The target is a SEC-C domain-containing protein from an Anaerolineae bacterium. Its binding site combines short helical stretches, the loops around them and the face of several strands.

Target sequence: MMKISPNAPCPCGRGLKYKKCCGALHRGQPAVTPEDLMRSRYSAYALKNVAYIMKTTHPLSPHYQANPAAWEAQLKIFCDTTRFEKLNVLSTQKGSTPDEGYVTYRATMFQGTRDISSTERSLFRRLQGRWLYVEGK

The starting minibinder had 94 residues: DEDEELLREFENLLLEVREVFQEAKDIDDPELQKLKERLQEAFRELAPLAREFLEALRKGEEMSEEEMRKLMKSFRKLESVYERFARALEKYKQ

Here is the predicted structure of the unmutated complex.
């Protein structure tokens, strides 16, 4: 994980200091909403906090890998080769139950000079009291 | 809702399997490694079937009787392999 000053602006762009924003979630505070989890995962990508990305991925996610070492290695490569410049949360939507929700967001990202920015509507499900990322389209 | 409860059973088992994969991440014991590989195979069999179930629920669609039998068979297989692995892992750490 990259070192970040606790007083630095949070990478998620919410306008708070890291320690009072995604930093709390990275230290173990559970996300209250799907948006909070999504922002904390974006910040984890930006800070190369691969363990947090893995921990917050739902086991039904197509991105989930049963081999943790291989998964960690792939995530490290992605984080090391990608510049995460901006996150815009566009909307949130409740799912069919209180334990399901959606967040639509745009992440501005580059690999070298290549623009790999994307807009995604992501599904989150709450399992055993914790929100987890399932998938995006 | 019975289908949502069933989905949660799949989710809970898959989460428990994830936890033991992390716990056993650096273990190279040959007997545990063999059981771990069986667990990984069973996980890979169940996960896509459970995901199809999730997608069907979200579309308001039903899975066929044959698809449900395959899903439940895979679930019970993973459950059985998980219980064996978890016991073996507990003994290894004592």
């Amino acid at each position: 994980m990259m070192k970040i000053s606790p007083n630095a602006p949070c990478p998620c762009g919410r306008g708070l200091k890291y320690k009072k924003c995604c930093g709390a979630l990275h230290r173990g505070q559970p996300a209250v909403t799907p948006e909070d989890l999504m922002r904390s995962r974006y910040s984890a990508y930006a800070l190369k906090n691969v363990a947090y990305i893995m921990k917050t991925t739902h086991p039904l996610s197509p991105h989930y890998q049963a081999n943790p070492a291989a998964w960690e290695a792939q995530l490290k490569i992605f984080c090391d080769t990608t510049r995460f410049e901006k996150l815009n949360v566009l909307s949130t939507q409740k799912g069919s139950t209180p334990d399901e929700g959606y967040v639509t967001y745009r992440a501005t990202m580059f690999q070298g000079t290549r623009d790999i920015s994307s807009t995604e509507r992501s599904l989150f499900r709450r399992l055993q009291g914790r929100w987890l990322y399932v998938e995006g389209k | 809702d019975e289908d949502e409860e069933l989905l949660r059973e799949f989710e809970n088992l898959l989460l428990e399997v994830r936890e033991v994969f992390q716990e056993a991440k650096d273990i190279d014991d040959p007997e545990l490694q063999k059981l771990k590989e069986r667990l990984q195979e069973a996980f890979r069999e169940l996960a896509p079937l459970a995901r199809e179930f999730l997608e069907a629920l979200r579309k308001g669609e039903e899975m066929s009787e044959e698809e449900m039998r395959k899903l439940m068979k895979s679930f019970r297989k993973l459950e059985s392999v998980y219980e064996r692995f978890a016991r073996a892992l507990e003994k290894y750490k004592q």

Two binder helices faced the site, which ran from around target M54 through a loop carrying P59 and L60 to the strand bearing R125 and L127. All structures and outcomes here were computed, so they are plausible but experimentally untested. In each round, mutations were made in the binder and compared with the parent, the best design up to then.

## Round 1: L14→A and L46→F

L14, on the first helix, rested against target P59 and L60, while L46, on the second, had no stable contact. Carrying both mutations, the binder was predicted to hold the target more strongly, and it became the parent.

A14 still met the same two residues, and F46 grazed target L60. A smaller side chain may have let the helix settle closer to this loop, though either mutation could have been responsible.

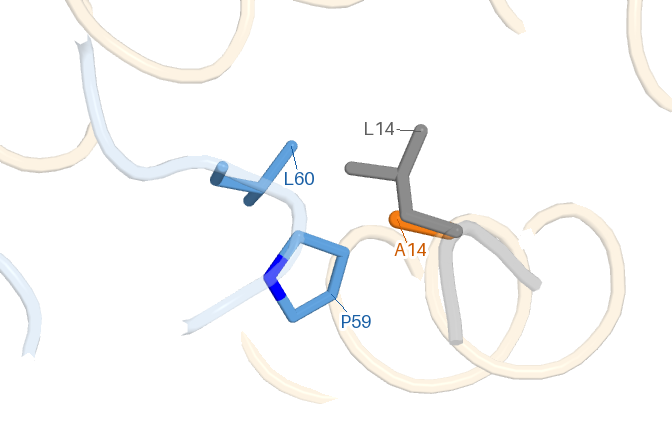
L14→A beside target P59 and L60, with the old side chain gray, the new one orange and target residues blue. Dashes in these pictures mark polar contacts in a single prediction; the text counts only contacts that most of the models share.

## Round 2: F10→V and R18→M

F10 made no lasting contact. R18 hydrogen-bonded to the backbone of target K55 and T57 and leaned on Y64. The variant's predicted affinity came out about even, so the parent stayed.

V10 brushed target L60, and M18 lay against P59 and Y64. Methionine's long, nonpolar chain may have made up for the lost hydrogen bonds.

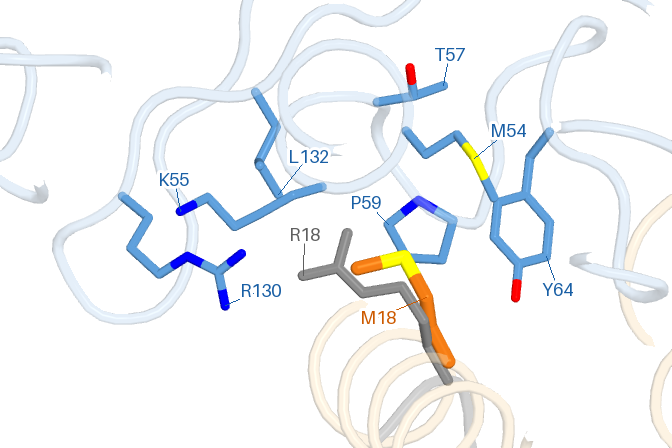
R18→M with target K55, T57, P59 and Y64.

## Round 3: E4→G

E4, near the start of the first helix, touched target T97 and formed a salt bridge with R125. With glycine there, modelled affinity was essentially preserved, and the parent was kept.

G4 had no consistent contact, suggesting that this peripheral salt bridge was worth little.

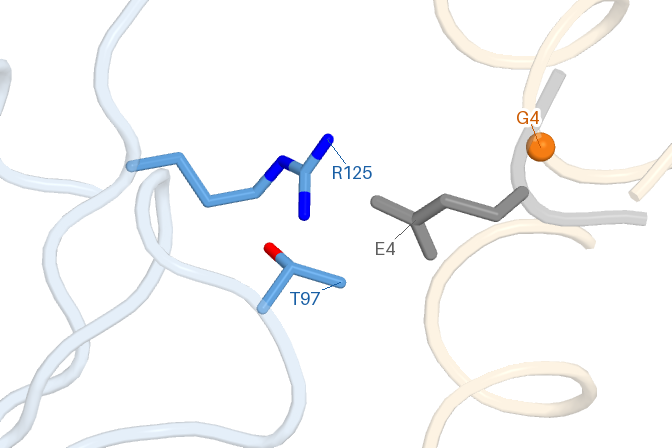
E4→G near target T97 and R125.

## Round 4: R8→D and A14→M

R8 formed a salt bridge with target D99 and a hydrogen bond to the backbone of R126, while A14 sat against P59 and L60. The pair was predicted to be very harmful to binding and was dropped.

D8 lost both interactions and only skimmed target R125. M14 still touched P59 and L60. An acid near target D99, crowding at the loop, or both could explain the loss.

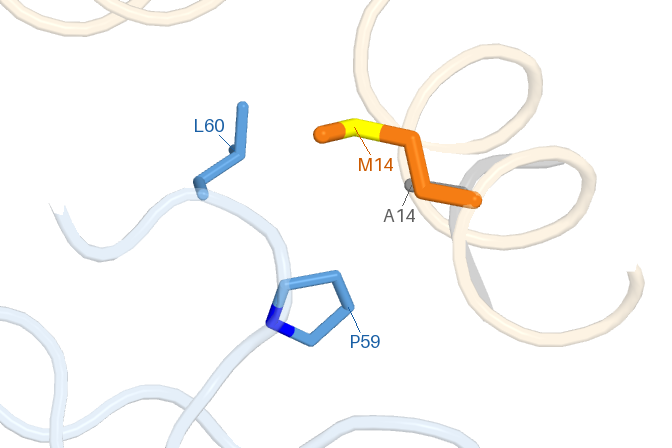
A14→M beside target P59 and L60.

## Round 5: E4→R and Q22→Y

E4 still contacted target T97 and R125, whereas Q22, farther along the same helix, had no regular partner. This variant showed a gain in computed affinity and became the parent.

R4 only grazed target T97, but Y22 settled against M54. An aromatic ring on methionine is a favorable pairing and the likelier source of the gain, although it was not tested alone.

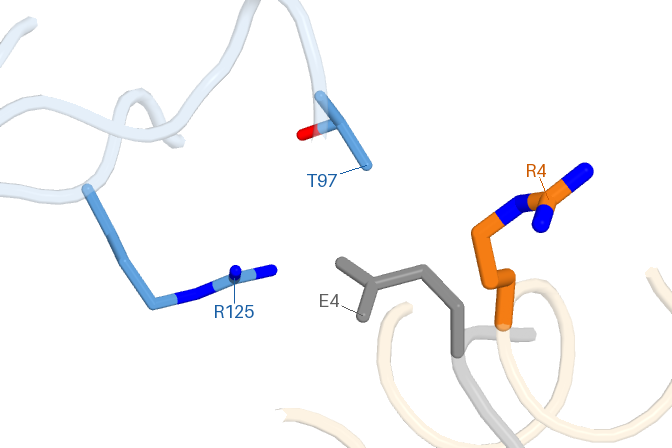
E4→R near target T97 and R125.

## Round 6: A14→L and Q40→Y

A14 faced target P59 and L60, and Q40, on the second helix, hydrogen-bonded to the backbone of target A66. The model put this binder looser than the parent, which remained.

L14 touched the same loop residues, and Y40 lay on A66 without the hydrogen bond. Binder R18 also lost its contacts with target P59 and the K55 side of the site, along with its bond to T57, keeping only part of its grip. Extra bulk at 14 may have displaced the helix, but the missing bond at 40 could also have mattered.

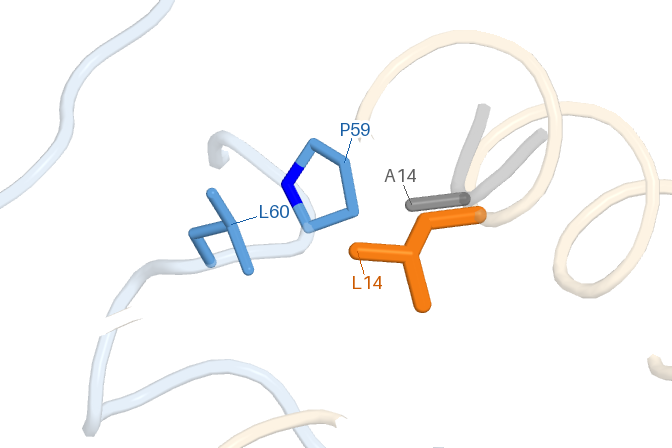
A14→L beside target P59 and L60.

## Round 7: D28→E

D28 lay in a binder loop with no stable target contact. With glutamate there, the predicted interaction roughly matched the parent's, and the mutation was not kept.

E28 made no lasting contact either, as might be expected from a similar acid away from the interface.

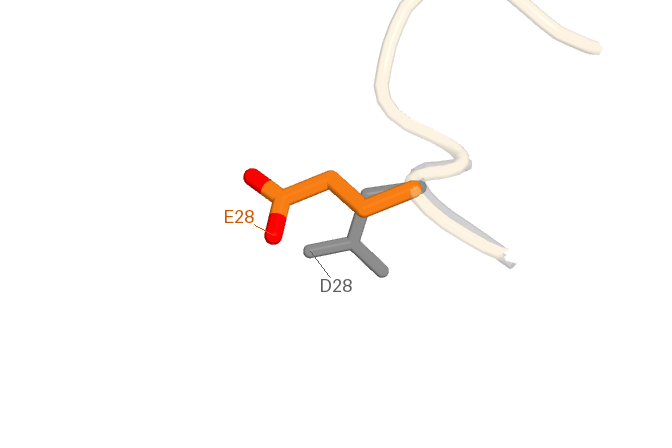
D28→E, with no target residue close enough to be drawn.

## Round 8: A14→M and L54→D

A14 sat against target P59 and L60, and L54, on the second helix, lay along target R125. Predicted affinity came out far behind the parent's, and both mutations were discarded.

D54 gained a salt bridge with R125 but also pressed against target L60, a poor neighbor for a charge. M14 kept its loop contacts, while binder E11 lost its hydrogen bond to target H58. Methionine at 14 had now featured in two large losses, pointing to crowding without proving it.

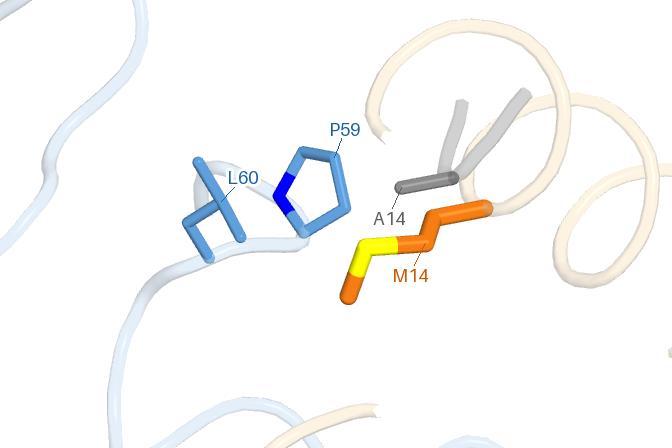
A14→M against target P59 and L60.

## Round 9: F21→L

F21, on the first helix, rested on target A66 and P68. With leucine in its place, modelled affinity climbed, giving a new parent.

L21 kept both contacts, while binder Y22 now reached target K55 and binder Q40 nestled against A66. Leucine probably covered this small nonpolar patch while letting its neighbors fit better than the rigid ring had.

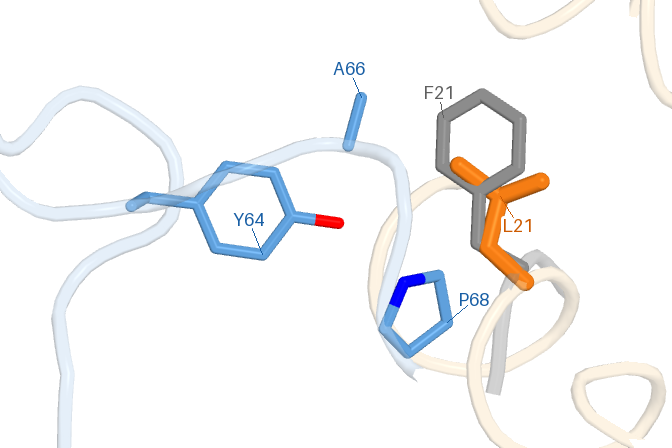
F21→L with target Y64, A66 and P68.

## Round 10: A14→Y and Y22→F

A14 touched target P59 and L60, and Y22 lay on target M54 and K55. The prediction was that these mutations badly hurt binding, so the parent stood.

The model could not place the binder reliably, leaving no new contacts to interpret. A tyrosine too large for position 14 would fit the earlier rounds, though Y22→F may have contributed.

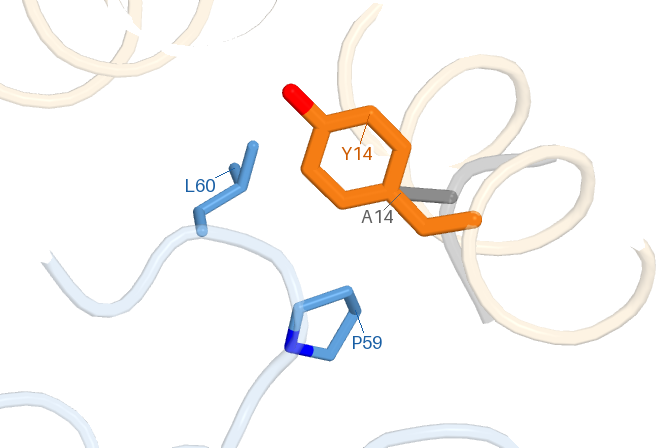
A14→Y beside target P59 and L60.

## Round 11: R18→Q and Y22→F

R18 hydrogen-bonded to the backbone of target K55 and T57 and lay against K55, P59 and Y64. Y22 covered target M54 and K55. The result was a loss in predicted affinity, and neither mutation was kept.

Q18 held on to T57, P59 and Y64 but lost K55, while F22 kept tyrosine's contacts. Since methionine at 18 had been tolerated without either hydrogen bond, the lost bond alone is a weak explanation. Glutamine's shorter nonpolar stretch or the missing hydroxyl at 22 may have mattered.

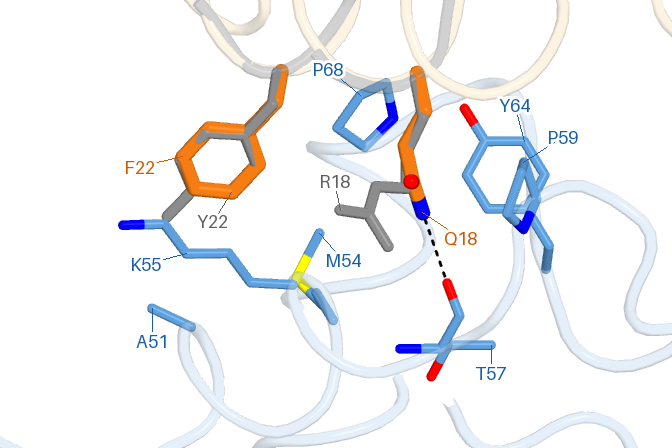
R18→Q and Y22→F with target M54, K55, T57, P59 and Y64.

## Round 12: R8→K

R8 paired with target D99 and bonded to the backbone of R126, but sat near the like charge of R125. The lysine variant was predicted to bind on par with the parent, which stayed.

K8 kept the salt bridge and lost the backbone bond, which apparently was dispensable.

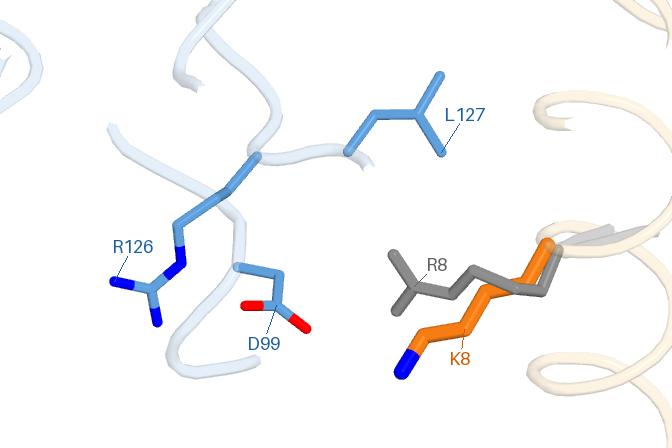
R8→K with target D99, R126 and L127.

## Round 13: R4→W and R18→K

R4 just reached target T97, while R18 engaged target K55, T57, P59 and Y64. With both mutations, the modelled interaction was about as strong as before, and the parent was retained.

W4 only brushed target E100 and R125. K18 reproduced arginine's contacts and added a hydrogen bond to the backbone of target M54. Lysine likely sufficed because it too has a long hydrocarbon stem and a donor at its tip.

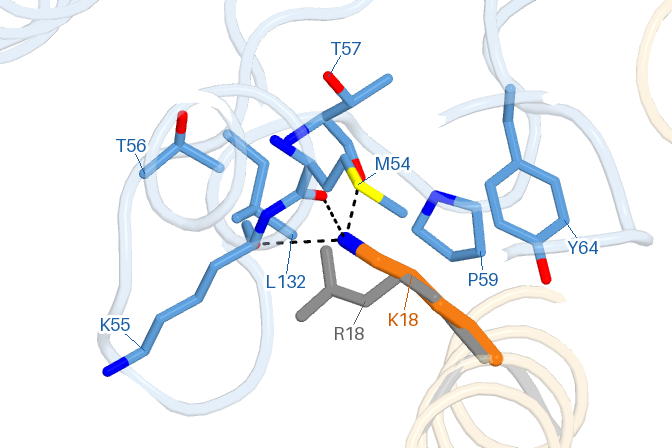
R18→K with target M54, K55, T57, P59 and Y64.

## Round 14: R8→M and E55→D

R8 engaged target D99 and R126, and E55, on the second helix, sat near the like-charged target E135. Computed affinity came out level, leaving the parent in place.

M8 gave up arginine's interactions and grazed target L127. D55 made no stable contact, and binder R51 formed a salt bridge with E135. Either the charge at 8 mattered little, or relief from repulsion and the new bridge offset its loss.

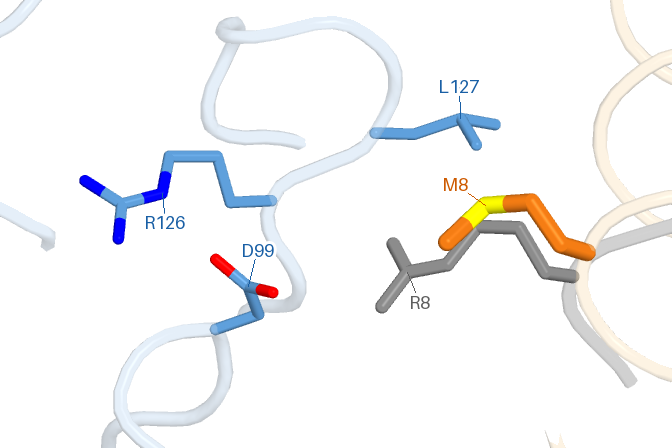
R8→M with target D99, R126 and L127.

## Round 15: E16→T

E16, on the first helix, had no regular target contact. Predicted affinity held steady with threonine, and the parent was unchanged.

T16 also stayed out of the interface, which probably explains the indifference.

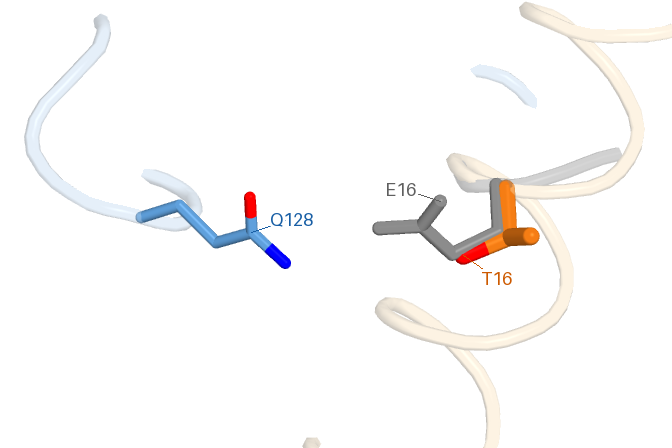
E16→T near target Q128.

## Round 16: E11→L and E16→D

E11 hydrogen-bonded to target H58, formed a salt bridge with R125 and touched L127, while E16 had no partner. The pair was predicted to make little difference to binding and was not adopted.

L11 lay against target L60 and L127, and D16 remained free. Nonpolar contact seems to have compensated for the polar interactions lost.

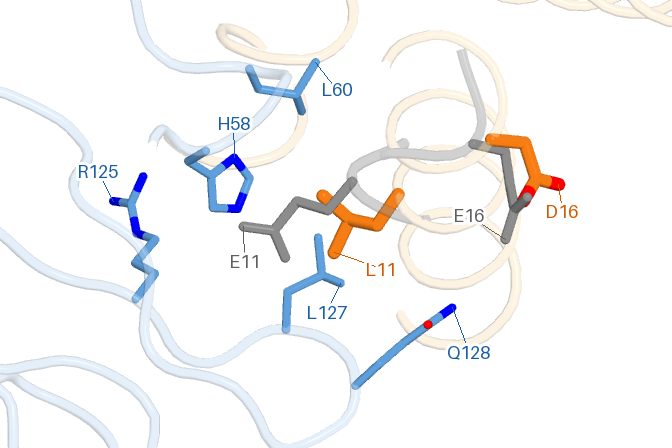
E11→L and E16→D with target H58, L60, R125, L127 and Q128.

## Round 17: L21→G

L21 covered target A66 and P68. Glycine brought a large loss in predicted affinity and was rejected.

G21 scarcely reached P68, and binder R18 and Y22 both lost side-chain contacts with target K55. Removing the side chain probably uncovered the patch, and glycine may also have loosened the helix.

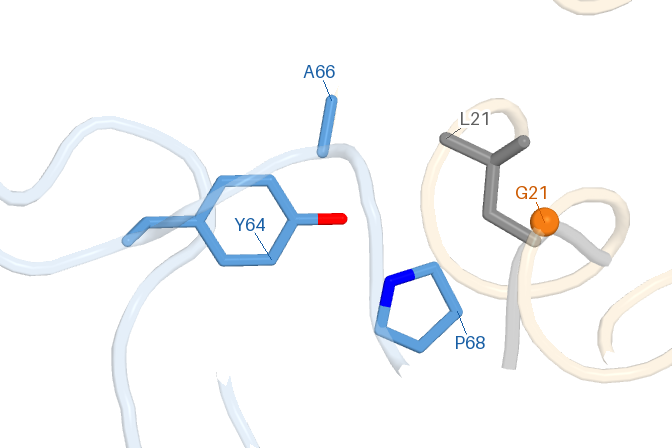
L21→G with target Y64, A66 and P68.

## What this target wants

The best design came from round 9 and carried E4→R, L14→A, F21→L, Q22→Y and L46→F. It was predicted to bind far better than the start, with a confidently modelled interface.

Final sequence: DEDRELLREFENLALEVREVLYEAKDIDDPELQKLKERLQEAFREFAPLAREFLEALRKGEEMSEEEMRKLMKSFRKLESVYERFARALEKYKQ

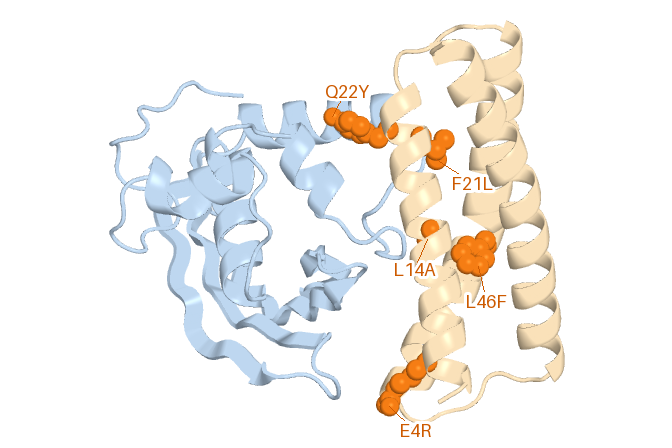
The final complex, with the target pale blue, the binder pale orange and the side chains that differ from the start as orange spheres.

The predictions favor a close fit along the binder's first helix. Position 14, facing target P59 and L60, did best as alanine. Every enlargement fared worse, though each came with a second mutation. Position 21 favored a medium nonpolar side chain over target A66 and P68, with leucine ahead of phenylalanine and far ahead of glycine. Tyrosine at 22 suited target M54 and K55, and position 18 accepted long side chains: arginine, lysine or methionine.

On the second helix, the predictions support keeping Q40 by target A66 and L54 along target R125, although neither was changed alone. Binder positions 4, 16 and 28 looked permissive, and the salt bridges at 8 and 11 looked replaceable. The main things to avoid are bulk at 14 and glycine at 21, and, less certainly, acids at 8 or 54, glutamine at 18 and phenylalanine at 22.